# Tuning a nanobody against a thioredoxin-family protein

The target is a thiol-disulfide isomerase or thioredoxin from Natronoarchaeaceae, possibly one domain of a longer protein. The binder is a 113-residue nanobody.

Target sequence: MTVTLKDFYADWCGPCKTQDPILEEIEEEWEDRFDLEKVNVDEQQDIANEYQVRSLPTLIVENEDGIVERFVGVTQREDIEDALESAGA

Starting nanobody: QVQLQESGGGLVQAGGSLRLSCAASGNDFVSLRDGWYRQAPGKEREFVAAIYYGGGTDYADSVKGRFTISRDNAKNTVYLQMNSLKPEDTAVYYCASAFPTYWGQGTQVTVSS

Backbone model:
Amino acid sequence: MTVTLKDFYADWCGPCKTQDPILEEIEEEWEDRFDLEKVNVDEQQDIANEYQVRSLPTLIVENEDGIVERFVGVTQREDIEDALESAGA
Amino acid sequence: QVQLQESGGGLVQAGGSLRLSCAASGNDFVSLRDGWYRQAPGKEREFVAAIYYGGGTDYADSVKGRFTISRDNAKNTVYLQMNSLKPEDTAVYYCASAFPTYWGQGTQVTVSS
Repeated sequence: MTVTLKDFYADWCGPCKTQDPILEEIEEEWEDRFDLEKVNVDEQQDIANEYQVRSLPTLIVENEDGIVERFVGVTQREDIEDALESAGA
Repeated sequence: QVQLQESGGGLVQAGGSLRLSCAASGNDFVSLRDGWYRQAPGKEREFVAAIYYGGGTDYADSVKGRFTISRDNAKNTVYLQMNSLKPEDTAVYYCASAFPTYWGQGTQVTVSS
């Protein structure tokens, strides 16, 4: 099961900078158990529109069956890890 | 807790102007789309105007050229400048942030002839 965490962000997004170290810690601990995909909404507007992203940061956990979880705003590690496990990571 | 507070409504004669404000607090995100909607008695809530982060705007045909939406990021506030008001603009006006996620309580605008 391929599990992806999409991180929708922009360079001007202050709360995204608060989110980044949390994601870095998860990525370091979980290694290759999931794929982190960083989506810059200024560069990839079509992807942001496809996922109907309305605010930043937005985290989406998905697998081959579709979206498992969506988080709006700064999201704590425990919630992200629970979603990754639910997706099969 | 995210809260949106509208202000600036009231009673005005046709042809007059009002400026609505929507102040946001408690949010740990930046909104990509804010907007104004309105609801007249017995009618569905309808779109009035939207502003996107980066400054793009969109308006309902019925208000184009008369209403202007704007945003002050330092004050975390969205505005609706309403000029050349008509009795048919009478409604409760609601602001929305990260549309359709967060809504204000509404402010009454009444335009008399």

The site takes in the target's W12, C13 and P15, a loop running from V53 to L56, and the stretch from V72 to V74. The nanobody's CDR1 loop lies across all three areas, while CDR2 meets W12 and CDR3 meets R54. Numbering is sequential along each chain, with no antibody scheme.

All structures and outcomes here come from computer predictions, not measurements. Each trial makes substitutions in the nanobody and is compared with the parent, the best design so far.

## Trial 1: L32Y

Does L32Y leave binding better or worse than the parent's?

Result: Worse, by prediction. In the parent, L32 of CDR1 nestles against the target's W12 and V53 through L56, forming a backbone hydrogen bond with R54. The variant cannot be placed reliably, perhaps because tyrosine's rigid ring fits this spot poorly.

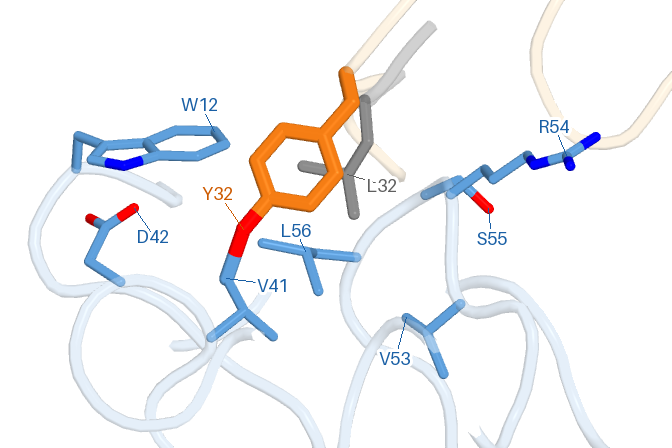
L32Y near target W12 and V53 to L56, with the old side chain gray, the new one orange and target residues blue. Here and below, any dashes link polar atoms that lie close in one sampled model; only those that persist from model to model count as bonds in the text.

## Trial 2: L32K

How is binding affected by L32K?

Result: Negatively, in the model. Again, no trustworthy pose emerges. Lysine would bring a positive charge among the target's greasy W12, V53 and L56, and close to R54, a likely mismatch.

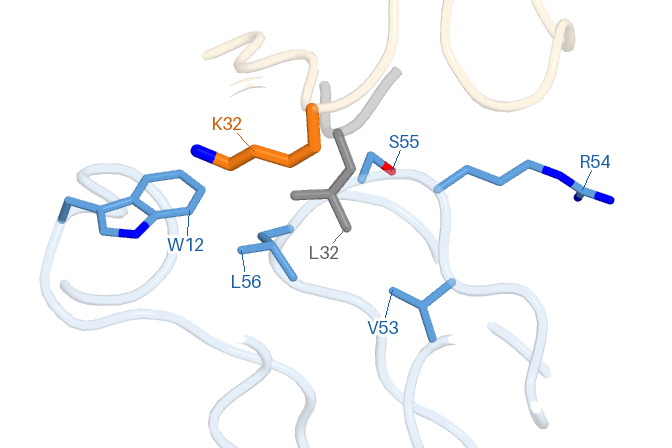
L32K overlaid on the parent's pose, beside target W12 and V53 to L56.

## Trial 3: F29V + V30D + A98P

If we introduce F29V + V30D + A98P, should the binder improve?

Result: No, expect a decline. The parent's F29 rests on target S55 and V72, V30 on W12, C13, P15 and L56, and CDR3's A98 on R54. The variant's placement is uncertain. Burying aspartate in V30's nonpolar surroundings could be costly, but any of the three substitutions may be responsible.

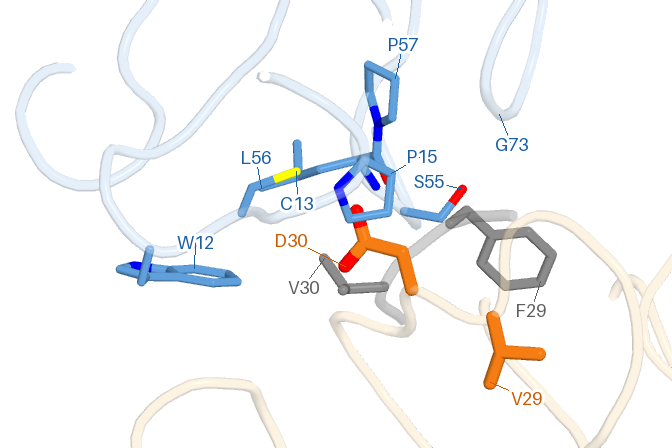
V30D and F29V overlaid on the parent's pose, near target W12, P15, S55 and L56.

## Trial 4: S31D + L32I + Y53D

Does S31D + L32I + Y53D damage binding?

Result: It does; predicted binding suffers. In the parent, S31 grazes target R54 and S55, L32 sits beside that same loop, and CDR2's Y53 leans on W12. With two new acids and a reshaped side chain at 32, no dependable pose appears, and the effects cannot be separated.

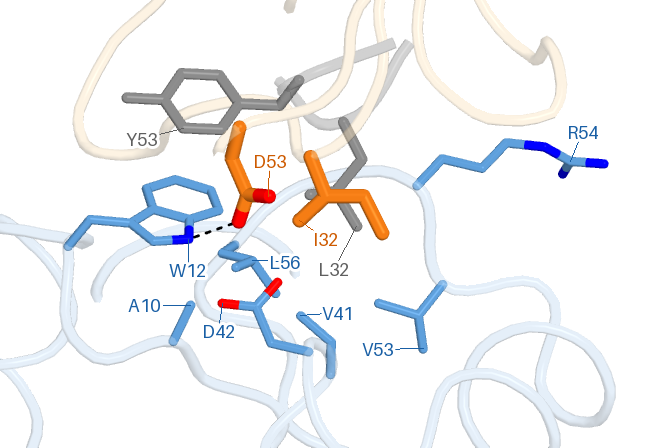
L32I and Y53D near target W12, V41, D42 and R54.

## Trial 5: A98G

Briefly, what does A98G do to binding?

Result: Impairs it, according to the prediction. Glycine removes the methyl group of a residue that touches target R54, and the binding geometry becomes unclear. Lost packing or a floppier CDR3 could explain this.

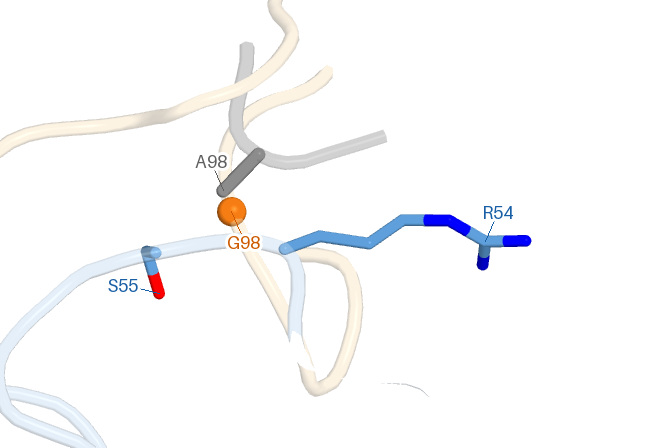
A98G beside target R54 and S55.

## Trial 6: S31W

Say we engineer S31W into the binder: gain, loss or no real change?

Result: A predicted loss. S31 only skims target R54 and S55, but tryptophan yields no convincing complex. A lightly used position may still lack room for a large ring.

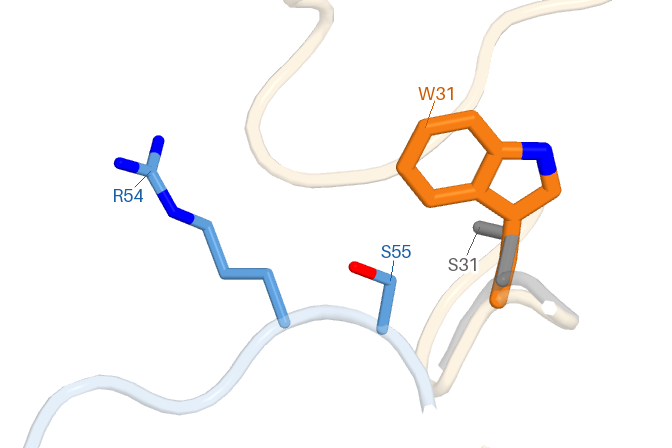
S31W beside target R54 and S55.

## Trial 7: A98S

Does A98S leave binding better or worse?

Result: Far better, by prediction. Serine sits against target R54 just as alanine does, while neighboring F99 loses its backbone hydrogen bond to R54. These contacts do not explain the gain, though a small polar side chain is plausible beside arginine. A98S joins the parent.

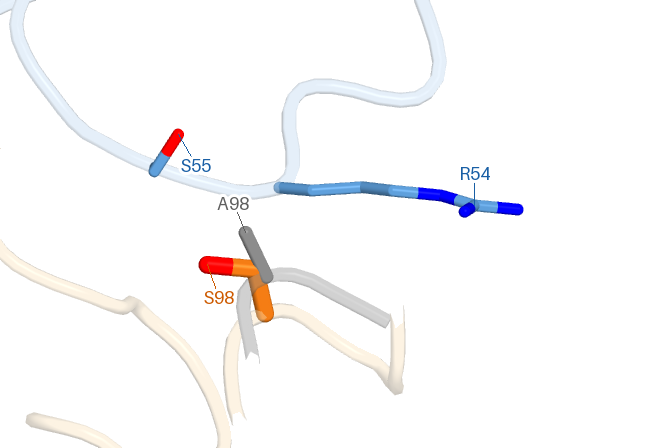
A98S next to target R54 and S55.

## Trial 8: Y53D

How is binding affected by Y53D alone?

Result: Very negatively, in the model. The parent's Y53 lies against target W12, whereas the variant has no reliable pose. Aspartate is probably too short to cover the tryptophan, and the target's nearby D42 may repel it.

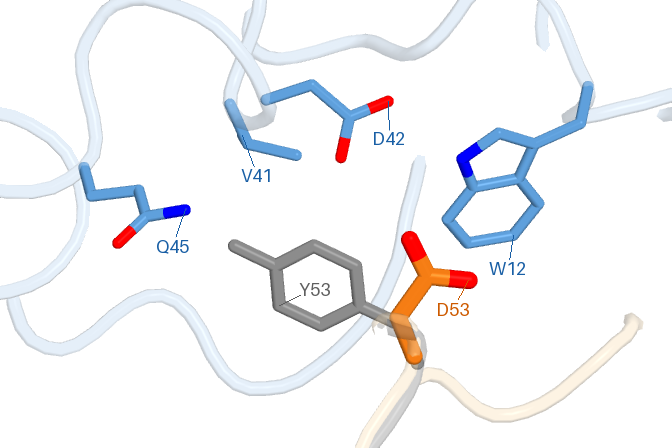
Y53D overlaid on the parent's pose, near target W12, V41, D42 and Q45.

## Trial 9: S31P + Y53N + F99Y

Should we expect S31P + Y53N + F99Y to improve the binder?

Result: No, expect a steep decline. The substitutions alter S31 at the edge of the target's R54 loop, Y53 on W12, and F99 on R54. The model cannot settle on a complex. Asparagine is short like aspartate, which fits the previous trial, but the proline or added hydroxyl could also matter.

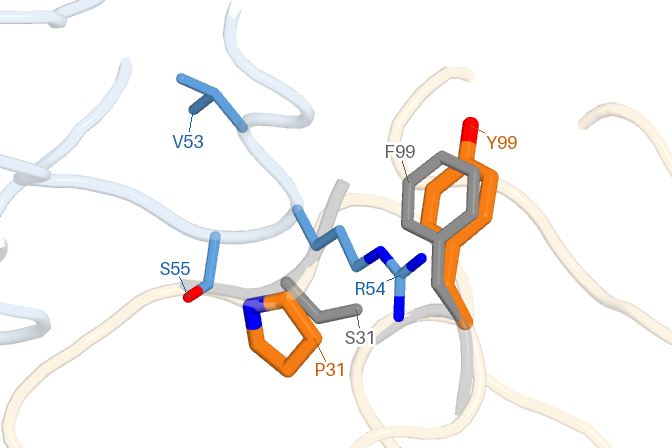
F99Y and S31P near target V53, R54 and S55.

## Trial 10: F99Q

Does F99Q damage binding?

Result: It does; modelled binding suffers. F99 presses against target R54, but glutamine finds no lasting contact, and the nanobody's S98 loses its packing on R54 too. Aromatic rings pair well with arginine, so phenylalanine may help hold this part of CDR3 in place.

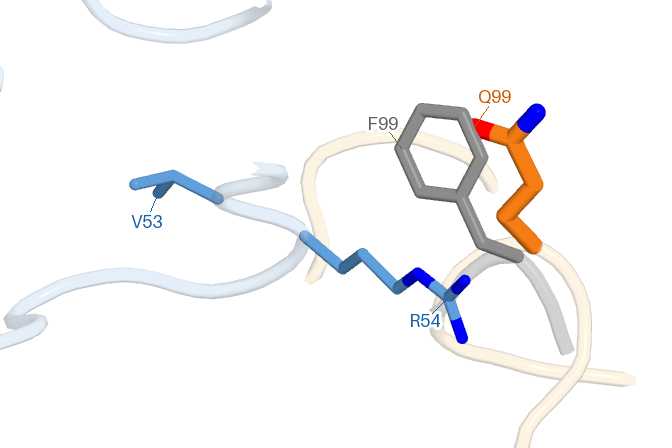
F99Q near target V53 and R54.

## Trial 11: F29P

In short, what does F29P do to binding?

Result: Improves it, according to the prediction. Proline keeps phenylalanine's contacts with target S55 and V72. The nanobody's D28 gains P15 and loses a backbone-to-backbone hydrogen bond with V74, while V30 stops packing against C13 and L56.

With contacts both gained and lost, the benefit may come from proline stiffening CDR1 in a useful shape. F29P is carried forward.

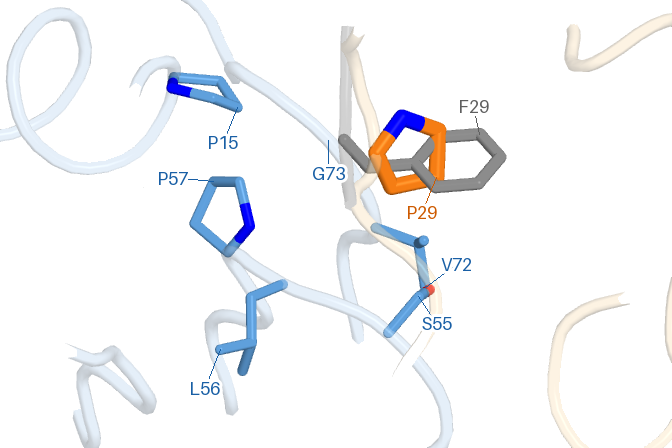
F29P near target P15, S55, P57 and V72.

## Trial 12: L32I + P100D + T101N

Say we make L32I + P100D + T101N: gain, loss or no real change?

Result: No real change is predicted. I32 keeps leucine's hold on target V53 through L56, including the backbone hydrogen bond, but gives up W12. In CDR3, P100 only brushes R54, and D100 makes no consistent contact despite its complementary charge. N101, like threonine, stays at the fringe of R54. The parent stands.

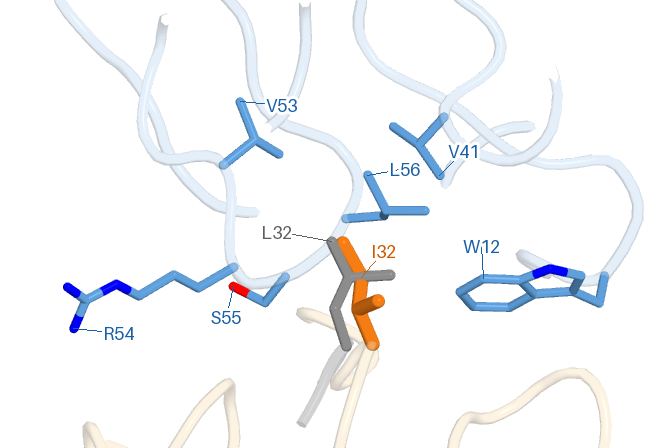
L32I among target W12, V41 and V53 to L56.

## Trial 13: D28E

Does D28E leave binding better or worse?

Result: Worse, by prediction. D28 in CDR1 touches target P15, G73 and V74 and hydrogen bonds to V74's backbone. Glutamate keeps all of this except P15. The charge is unchanged, so the extra length probably spoils a close fit.

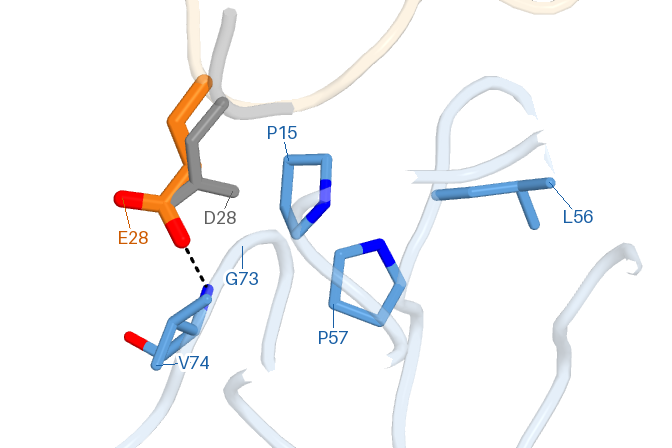
D28E near target P15, G73 and V74.

## Trial 14: L32I + Y53R + P100D

How is binding affected by L32I + Y53R + P100D?

Result: Very positively, in the model. I32 trades target W12 for V41 while keeping its contacts from V53 to L56. R53 takes over tyrosine's place on W12, where arginine's long chain and flat charged tip suit an aromatic face. D100 turns a glancing contact with R54 into a salt bridge, and T101 now hydrogen bonds to R54.

Trial 12 also has L32I + P100D, so the difference lies in adding R53, keeping T101, or both. All three substitutions enter the parent.

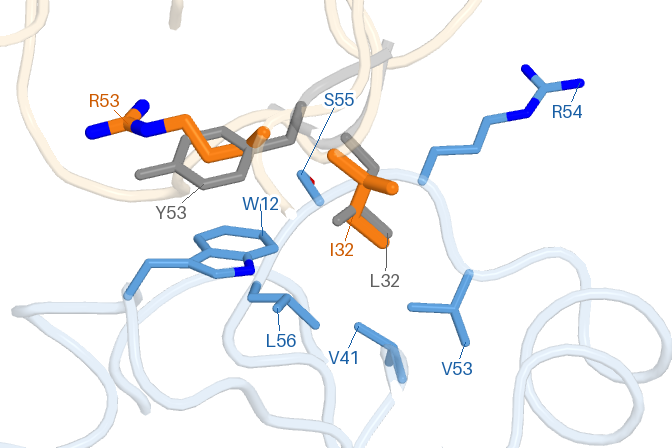
L32I and Y53R near target W12, V41 and V53 to L56.

## Trial 15: I32L + R33T + T101V

If we introduce I32L + R33T + T101V, should the binder improve?

Result: No, expect a large decline. Leucine at 32 regains target W12 and loses V41. Position 33 in CDR1 is marginal to R54 with either side chain. Valine resembles threonine without the hydroxyl, and the hydrogen bond from 101 to R54 disappears. That loss is a plausible cause, though it is not tested alone.

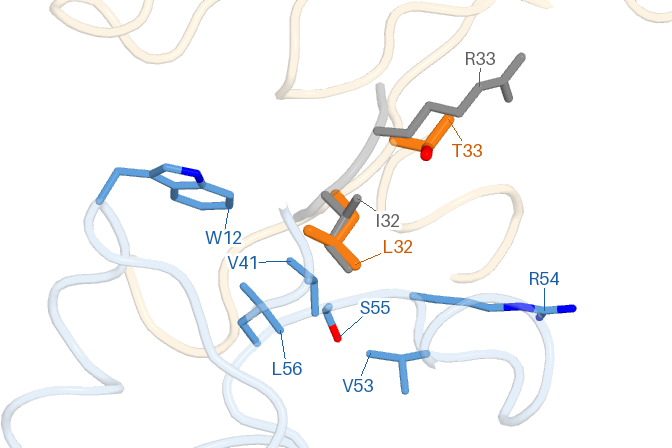
I32L and R33T near target W12, V41 and R54.

## Trial 16: V30S

Does V30S damage binding?

Result: It does; predicted binding suffers badly. Serine keeps the backbone hydrogen bond with target L56 but loses valine's packing on W12 and P15. Over in CDR3, D100's salt bridge to R54 also vanishes, suggesting that this small hydrophobic contact helps seat the whole nanobody.

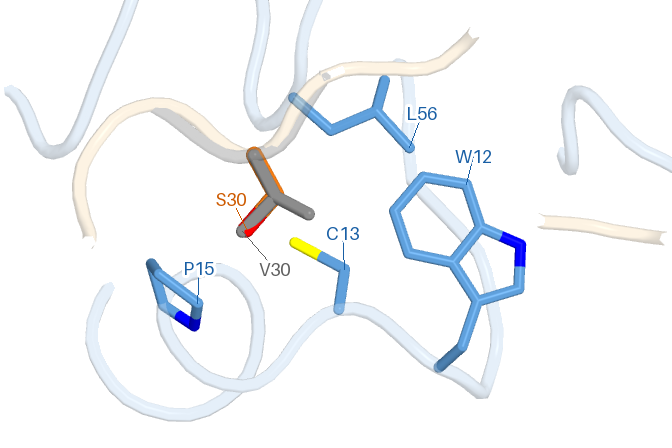
V30S near target W12, C13, P15 and L56.

## The best design overall

The design from trial 14 carries F29P + L32I + Y53R + A98S + P100D. It is predicted to bind far better than the starting nanobody, and its interface is modelled with confidence.

Final nanobody: QVQLQESGGGLVQAGGSLRLSCAASGNDPVSIRDGWYRQAPGKEREFVAAIYRGGGTDYADSVKGRFTISRDNAKNTVYLQMNSLKPEDTAVYYCASSFDTYWGQGTQVTVSS

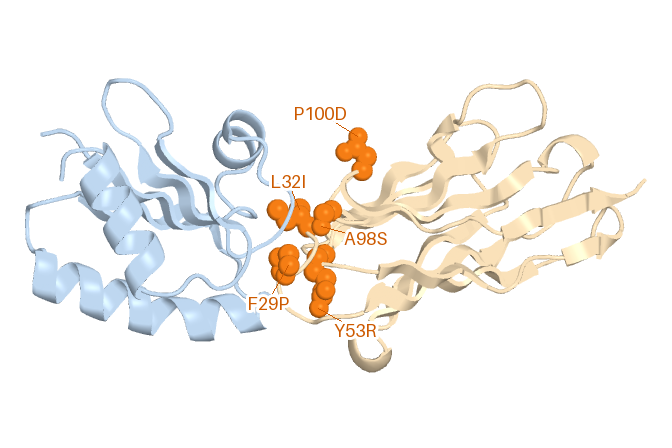
The final complex, with the target pale blue, the binder pale orange and side chains that differ from the start as orange spheres.

## What this target wants from a binder

The predictions favor a compact CDR1 whose backbone hydrogen bonds to the target's L56 and R54 through positions 30 and 32. Valine at 30 covers target W12 and P15, and a branched aliphatic residue, isoleucine or leucine, suits 32. Aspartate at 28 reaches the backbone of target V74, and proline at 29 fits against S55 and V72.

In CDR2, position 53 does best with a long or aromatic side chain against target W12. In CDR3, the favored arrangement surrounds target R54 with serine at 98, phenylalanine at 99, an aspartate salt bridge from 100 and a threonine hydrogen bond from 101. Support for I32, R53, D100 and T101 comes only from combined substitutions.

The predictions argue against glutamate at 28, serine at 30, tryptophan at 31, tyrosine or lysine at 32, aspartate at 53, glycine at 98 and glutamine at 99. They also suggest that an acid near target R54 is not enough by itself, and pays off only when the surrounding residues hold it within reach.